# Reading a nanobody interface on PqqD, one edit at a time

The target is the pyrroloquinoline quinone biosynthesis peptide chaperone PqqD, from bacteria.

Target sequence: MPDTSATWRPRLASKARLRWDNVEKRHMLVFPEAALLLNETAAEILKLCDGERTVEEIVNTLAHQFVGTDRTLMAEEVMDLLTRIRTRGLLET

Starting nanobody, our first parent sequence: QVQLVESGGGLVQAGGSLRLSCAASGFTIEYSVAAWYRQAPGKEREWVAAITGSRGTTKYADSVKGRFTISRDNAKNTVYLQMNSLKPEDTAVYYCYVRDFNDYWGQGTQVTVSA

Predicted complex (target, then binder):
């Protein structure tokens, strides 16, 4: 399979927004159909999905932020999350 | 509503086998990290095994390596823990954990291994 980690620059769809939830003290992904409470890893990945960074750059940033995490496993987690968000139609095409 | 439901626990003699199931609903476990944890009476919950998202790489605690196998069936939206060569020390409540957009836990299933 082609590796898109060096060329793809994911961006959240315009209908989706990151919001801070003061009650749970956590981020949410809000879109017309729902709001999803996010764990720390998901929130940090989606904060970087602004169309300005490649997947490789996102993984590098997170690997430095989450010291001790295997970079290969982090890359898999980032791509897997992006696939789930894309399946919901929440990434810019 | 996201839900994880464990099943397959029970009483078994030492040396026996059990297979735990964790059925997910309200989301698809494909591409999610899944794990099993256990908690014995009076002890802290401890990690047992994990399986990574799309690659399906497995990792195990040293105490269960070679005896337990974690697996996932994406078509059934279910995570499994095959437990072989069970020991009394494996007696615990076993919890399913899935990491998706959020962290999700099951309610637990009791495993009791008698001498």
């Amino acid at each position: 399979m082609p590796d898109t980690s060096a060329t793809w620059r994911p961006r959240l769809a315009s209908k989706a927004r990151l919001r801070w939830d003061n009650v749970e003290k956590r981020h949410m992904l809000v879109f017309p159909e729902a709001a999803l409470l996010l764990n720390e890893t998901a929130a940090e990945i989606l904060k970087l999905c602004d169309g300005e960074r490649t997947v490789e750059e996102i993984v590098n940033t997170l690997a430095h932020q989450f010291v001790g995490t295997d970079r290969t496993l982090m890359a898999e987690e980032v791509m897997d999350l992006l696939t789930r968000i894309r399946t919901r139609g929440l990434l810019e095409t | 509503q996201v839900q994880l439901v464990e099943s397959g626990g029970g009483l078994v003699q030492a040396g026996g086998s059990l297979r735990l199931s964790c059925a997910a609903s309200g989301f698809t476990i494909e591409y999610s990290v899944a794990a099993w944890y256990r908690q014995a009476p009076g002890k802290e919950r401890e990690w047992v095994a994990a399986i990574t998202g799309s690659r399906g790489t497995t990792k195990y605690a040293d105490s269960v390596k070679g005896r337990f196998t974690i697996s996932r069936d994406n078509a059934k939206n279910t995570v499994y823990l095959q437990m072989n060569s069970l020991k009394p020390e494996d007696t615990a409540v076993y919890y399913c954990y899935v990491r998706d957009f959020n962290d999700y836990w099951g309610q637990g299933t009791q495993v009791t291994v008698s001498a």

Everything here, structures and outcomes alike, is computed; nothing has been measured at the bench.

## CDR2 and CDR3 near the target's Leu73 and Arg84

Trial 1 makes two edits in CDR2: glycine 56 to leucine and lysine 59 to arginine. In the parent sequence, Gly56 only just reaches the target's Glu76, while Lys59 rests against the target's Leu73. What would you expect? The pair is a predicted loss, so the parent sequence stays. The model finds no reliable placement for the variant, so there are no new contacts to read. Leucine is far bulkier than glycine, which may be the trouble, but two edits made together cannot be told apart.

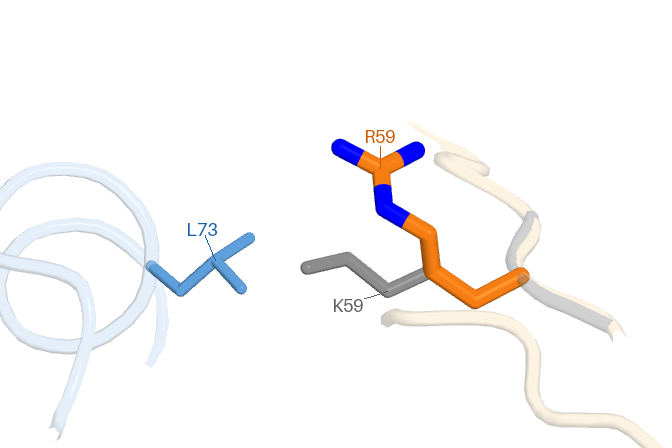
Lysine 59 to arginine, laid onto the earlier design's pose, with the old side chain in gray, the new one in orange and the target's Leu73 in blue. These views use one predicted model apiece and draw its polar contacts as dashes; the text goes by what most predictions agree on, which may be fewer bonds.

Trial 2 moves to CDR3, with aspartate 100 to phenylalanine. Asp100 forms a salt bridge with the target's Arg84 and packs against it, and its backbone hydrogen-bonds to the target's Asn39. The edit is predicted to weaken binding by a large margin, and it is dropped. Again the model offers no trustworthy pose. The likely reason is charge: phenylalanine has none to offer Arg84.

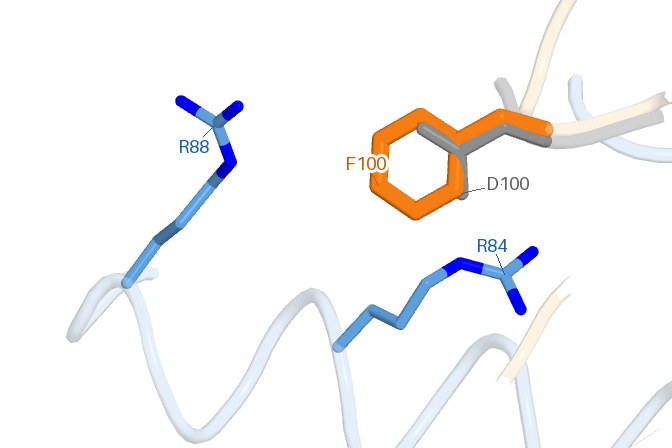
Aspartate 100 to phenylalanine, laid onto the earlier design's pose, with the target's Arg84 and Arg88.

Trial 3 returns to CDR2 with one edit from the first trial on its own: glycine 56 to leucine. The old residue, remember, hardly meets the target. The predicted effect is negative, a plain loss, and the parent sequence is unchanged.

This time there is a pose to examine. Leu56 makes no lasting contact itself, but its surroundings change. Val33 now packs on the target's Glu77, Gly53 gains a backbone hydrogen bond to Asp80, and Lys59 gains a salt bridge with Asp70. In exchange, the backbones of Tyr31 and Arg55 lose their hydrogen bonds to Arg84 and Glu76, and Asn102 leaves Leu37. A bulky side chain probably disturbs the loop here. Leucine 56 is harmful alone, then, while arginine 59 remains untested by itself.

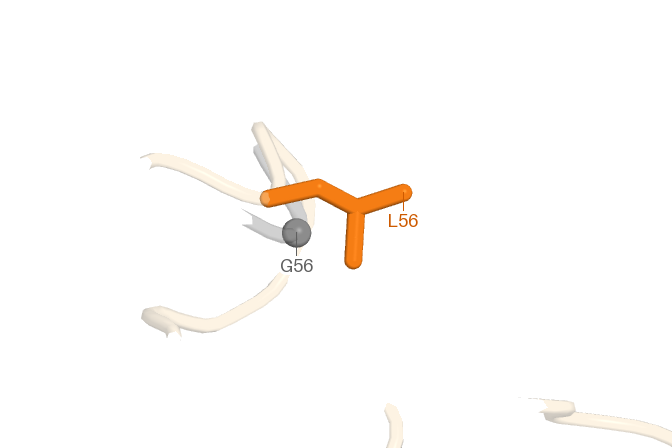
Glycine 56 to leucine, with no target residue close enough to be drawn.

## CDR3 around the target's Asn39, Thr41 and Glu77

Trial 4 combines serine 54 to threonine, in CDR2, with arginine 99 to tyrosine, in CDR3. Ser54 hydrogen-bonds to the target's Asp80 through both backbone and side chain. Arg99 hydrogen-bonds to Thr41 and forms a salt bridge with Glu77. The combination is predicted to be very harmful and goes no further. No dependable pose emerges. Tyrosine lacks the positive charge that pairs with Glu77, a plausible cause, though the threonine may share the blame.

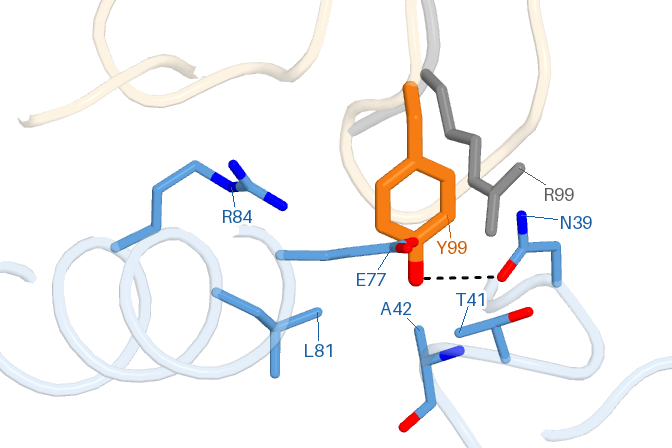
Arginine 99 to tyrosine, with the target's Asn39, Thr41, Ala42, Glu77, Leu81 and Arg84.

Trial 5 is a single edit, aspartate 103 to glycine. Asp103 uses its side chain to hydrogen-bond to the target's Asn39, and packs on it too. Without that side chain, the design suffers a large predicted loss, and the parent sequence holds. The new pose is too uncertain to interpret. Glycine has no side chain with which to replace either contact, which probably explains the result.

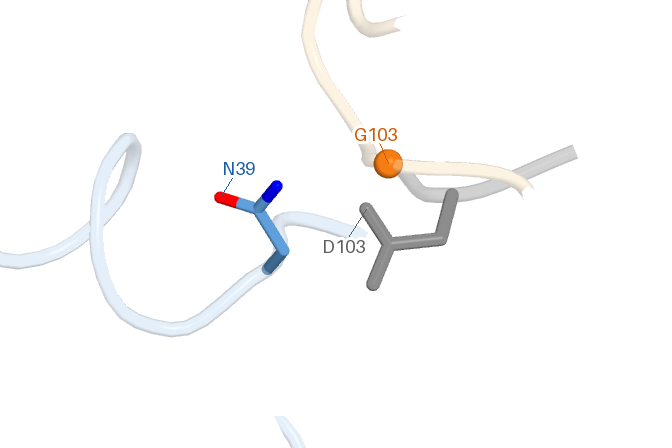
Aspartate 103 to glycine, with the target's Asn39.

Trial 6 pairs tyrosine 31 to arginine, in CDR1, with phenylalanine 101 to methionine, in CDR3. Tyr31 packs on the target's Asp80, Thr83 and Arg84, and its backbone hydrogen-bonds to Arg84. Phe101 lies against Leu36, Leu38, Leu81, Arg84, Ile85 and Arg88, while its backbone hydrogen-bonds with Asn39. Together the edits are predicted to weaken binding, and neither is kept. The model cannot place the variant with confidence. Both edits give up an aromatic ring, which may matter, but the trial cannot say at which position.

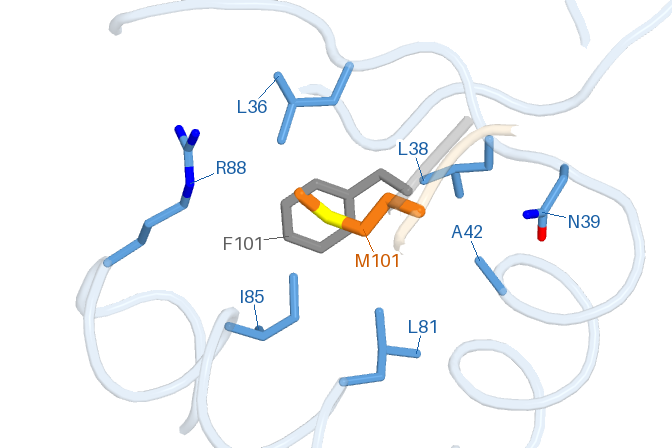
Phenylalanine 101 to methionine, with the target's Leu36, Leu38, Asn39, Ala42, Leu81, Ile85 and Arg88.

Trial 7 makes two CDR3 edits: arginine 99 to lysine and aspartate 103 to asparagine. The old contacts are familiar by now: Arg99 with the target's Thr41 and Glu77, Asp103 with Asn39. This pair is a predicted gain, and both edits enter the parent sequence.

Lys99 keeps the hydrogen bond to Thr41 and the salt bridge with Glu77, and now packs on both. Asn103 still hydrogen-bonds to Asn39 and packs on it. Elsewhere, the backbones of Gly53 and Asn102 gain hydrogen bonds to Glu76 and Asn39. The edits seem to suit the site because lysine stays positive and asparagine stays polar; how they divide the gain is unknown.

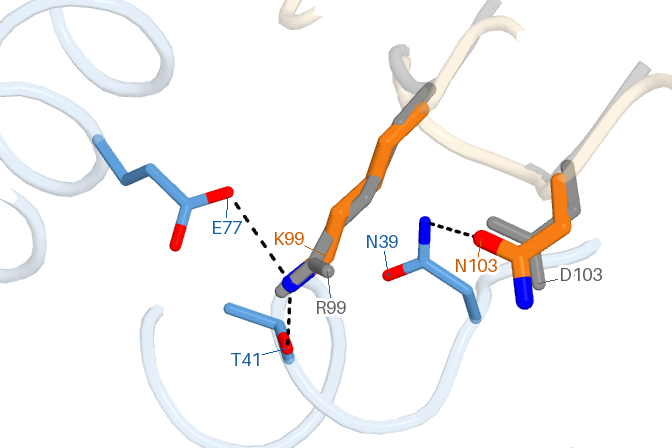
Arginine 99 to lysine and aspartate 103 to asparagine, with the target's Asn39, Thr41 and Glu77.

## CDR1 and CDR2 beside the target's Glu76 and Asp80

Trial 8 takes tyrosine 31 to lysine and glycine 53 to serine. Tyr31 still packs on the target's Asp80, Thr83 and Arg84, with its backbone bonded to Arg84. Gly53 has its newly gained backbone hydrogen bond to Glu76. The predicted effect is strongly negative, so both edits are discarded. There is no firm pose to inspect. Lysine loses the aromatic ring and brings a positive charge near Arg84, a possible reason, but the serine is not cleared.

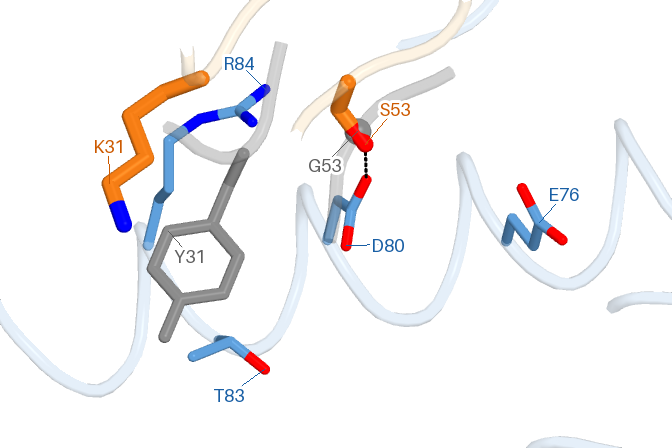
Tyrosine 31 to lysine and glycine 53 to serine, with the target's Glu76, Asp80, Thr83 and Arg84.

Trial 9 tests serine 54 to glycine alone. In the current parent sequence, the backbone of Ser54 hydrogen-bonds to the target's Glu76 and Asp80, and its side chain also bonds to Asp80. The edit is predicted to be harmless, leaving the design about level with its parent, and it is not carried forward. Gly54 keeps only the backbone bond to Asp80, and Gly53 loses its own to Glu76. The serine side chain therefore seems to contribute little, although the contacts alone would not have told us so.

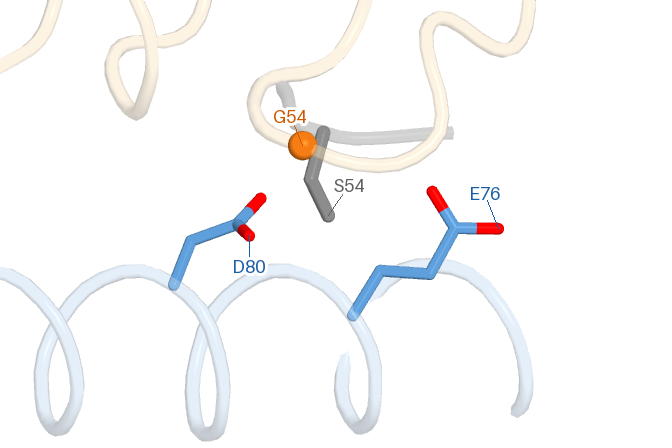
Serine 54 to glycine, with the target's Glu76 and Asp80.

## The target's leucine patch and its polar rim

Trial 10 edits phenylalanine 101 to alanine. This is the ring that lies among the target's Leu36, Leu38, Leu81 and Ile85, touching Arg84 and Arg88 as well, above a backbone bonded with Asn39. The result is a large predicted loss, and phenylalanine stays. No pose can be trusted for the variant. Alanine is probably too small to cover this greasy patch.

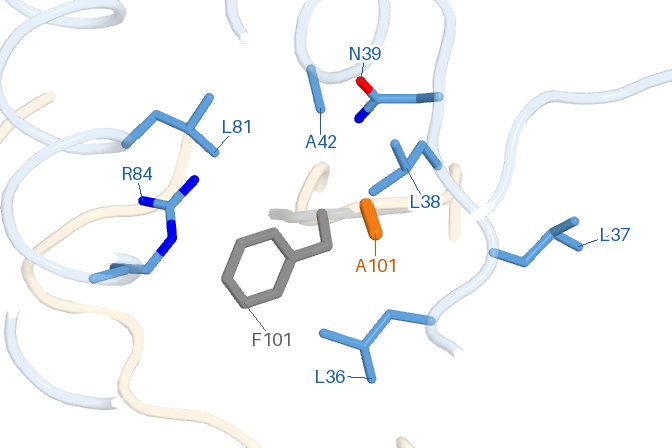
Phenylalanine 101 to alanine, laid onto the earlier design's pose, with the target's Leu36, Leu37, Leu38, Asn39, Ala42, Leu81 and Arg84.

Trial 11 takes lysine 99 to threonine. Lys99 packs on the target's Thr41 and Glu77, hydrogen-bonds to the first and forms a salt bridge with the second. The edit is predicted to be severely harmful, and lysine remains. The variant's contacts cannot be read with confidence. Threonine is shorter and uncharged, so it cannot form the salt bridge with Glu77, which fits the size of the loss.

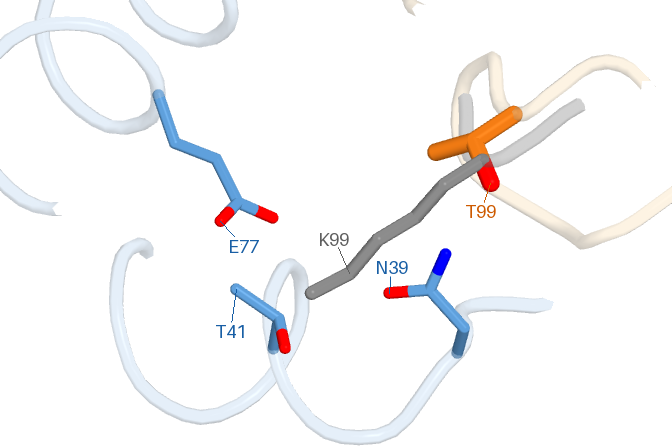
Lysine 99 to threonine, with the target's Asn39, Thr41 and Glu77.

Trial 12 joins tyrosine 31 to asparagine with asparagine 103 to leucine. Tyr31 covers the target's Asp80, Thr83 and Arg84; Asn103 bonds to Asn39 and packs on it. The pair is predicted to weaken binding greatly, and the parent sequence survives intact. Once more the pose is unresolved. Leucine's side chain cannot hydrogen-bond to Asn39, and asparagine has no ring, so either edit could be responsible.

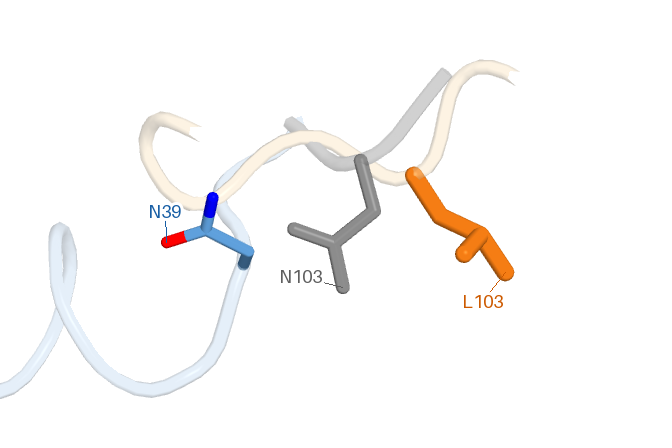
Asparagine 103 to leucine, laid onto the earlier design's pose, with the target's Asn39.

Trial 13 sets arginine 55 to tyrosine beside aspartate 100 to leucine. Arg55 packs on the target's Glu76 and hydrogen-bonds to it through its backbone. Asp100 has its salt bridge with Arg84 and its backbone bond to Asn39. A large predicted loss follows, and neither edit is adopted. The model does not settle on a pose. Leucine, like the phenylalanine of trial 2, brings no negative charge to Arg84; what tyrosine 55 does is left open.

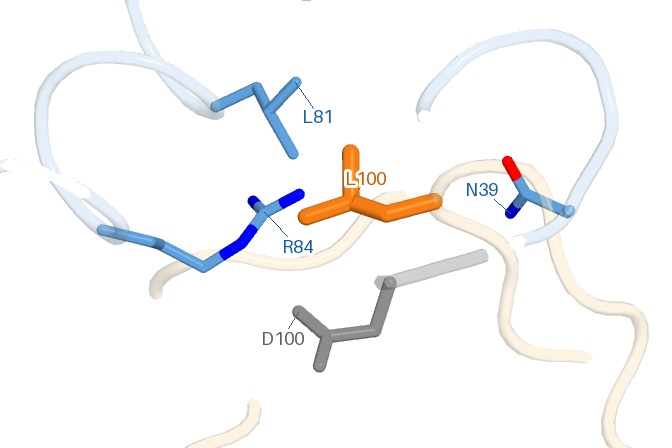
Aspartate 100 to leucine, laid onto the earlier design's pose, with the target's Asn39, Leu81 and Arg84.

## CDR1 and CDR3 around the target's Arg84

Trial 14 makes neighboring edits in CDR1: glutamate 30 to serine and tyrosine 31 to histidine. Glu30 has no lasting contact with the target, whereas Tyr31 packs on Asp80, Thr83 and Arg84 and bonds to Arg84 through its backbone. Together they are predicted to be helpful, and both are carried forward. Ser30 still touches nothing steadily, and His31 repeats every contact of the tyrosine. Histidine is also aromatic, which may explain why the contacts persist, but nothing in them accounts for the gain.

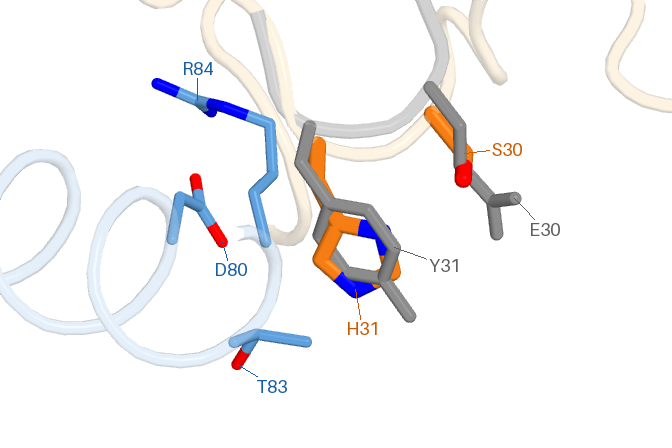
Glutamate 30 to serine and tyrosine 31 to histidine, with the target's Asp80, Thr83 and Arg84.

Trial 15 combines serine 32 to threonine with aspartate 100 to glutamate. Ser32 only grazes the target's Arg84; Asp100 has the salt bridge and packing there, plus its backbone bond to Asn39. The predicted effect is positive, and the parent sequence takes up both edits.

Thr32 now packs on Arg84. Glu100 packs there too, and its backbone bonds to both Asn39 and Arg84, though the salt bridge no longer appears. His31 gains a hydrogen bond to Asp80, and Lys99 packs on Asn39. Threonine's slightly larger side chain and glutamate's retained negative charge both suit Arg84, but their shares of the gain are unknown.

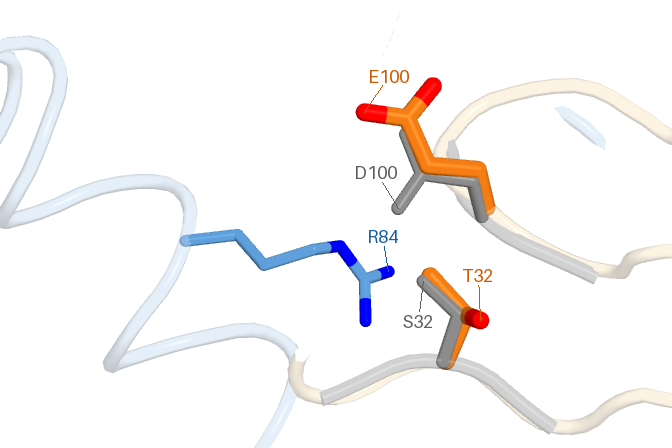
Serine 32 to threonine and aspartate 100 to glutamate, with the target's Arg84.

Trial 16 takes glutamate 100 to asparagine and phenylalanine 101 to serine. The first residue sits on the target's Arg84; the second fills the leucine patch. This is a predicted loss, and a large one, so both old residues stay. The variant has no pose worth interpreting. Serine is small and polar, a poor match for leucines, and asparagine gives up the negative charge; the trial does not separate them.

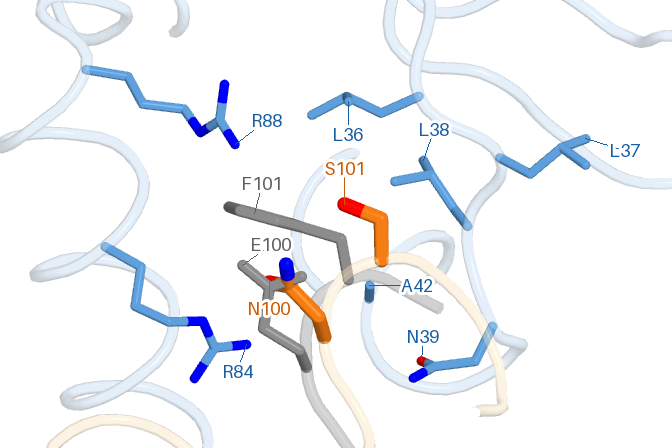
Glutamate 100 to asparagine and phenylalanine 101 to serine, laid onto the earlier design's pose, with the target's Leu36, Leu37, Leu38, Asn39, Ala42, Arg84 and Arg88.

Trial 17 edits histidine 31 to tyrosine, the residue the starting design has here. His31 hydrogen-bonds to the target's Asp80, packs on Asp80, Thr83 and Arg84, and bonds to Arg84 through its backbone. The edit is predicted to strengthen binding, and it joins the parent sequence. Tyr31 keeps the packing and the backbone bond but loses the side-chain bond to Asp80. The contact list does not explain the gain; tyrosine's larger ring may simply cover the surface better.

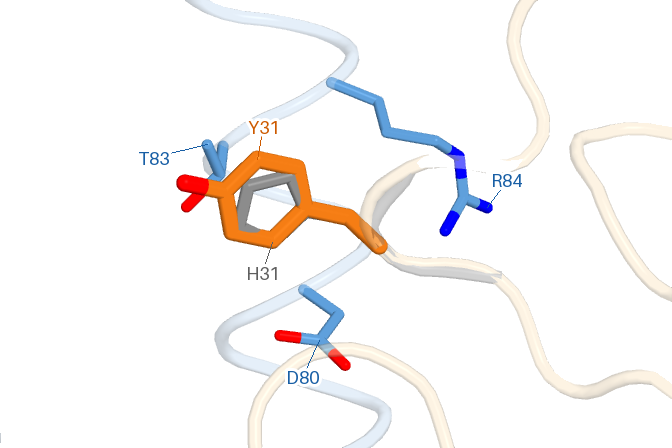
Histidine 31 to tyrosine, with the target's Asp80, Thr83 and Arg84.

That last parent sequence is the overall best, with a large predicted gain over the start. It differs by serine 30, threonine 32, lysine 99, glutamate 100 and asparagine 103.

Final nanobody: QVQLVESGGGLVQAGGSLRLSCAASGFTISYTVAAWYRQAPGKEREWVAAITGSRGTTKYADSVKGRFTISRDNAKNTVYLQMNSLKPEDTAVYYCYVKEFNNYWGQGTQVTVSA

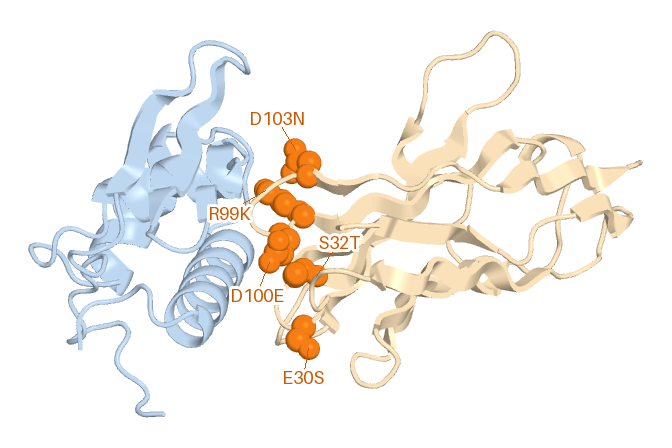
The whole final complex, with the target in pale blue, the binder in pale orange and the side chains that differ from the start as orange spheres.

## What this target wants from a binder

The predictions favor a large aromatic side chain at binder position 101, set against the target's Leu36, Leu38, Leu81 and Ile85. Alanine fails there alone; methionine and serine fail in company.

Around that anchor, they favor matched polarity. Position 99 wants a positive charge for Glu77: threonine alone is very harmful, and lysine arrives within a helpful pair. Position 100 wants a negative charge near Arg84: phenylalanine alone fails badly, while glutamate belongs to another helpful pair. Position 103 wants a side chain that can hydrogen-bond to Asn39. Glycine alone fails, and asparagine does well alongside lysine 99.

In CDR1, position 31 favors an aromatic residue, with tyrosine predicted better than histidine in a direct swap. Arginine, lysine and asparagine appear there only in losing pairs, so the case against each is weaker. Serine 30 and threonine 32 also come from helpful pairs, so their own worth is unproven.

In CDR2, keep glycine 56, since leucine is harmful even alone. Position 54 tolerates glycine. Positions 53, 55 and 59 were edited only in losing pairs, and remain open questions.

What to avoid, then, is shrinking the aromatic anchor, removing the charges that face Glu77 and Arg84, stripping the polar side chain beside Asn39, or adding bulk at position 56.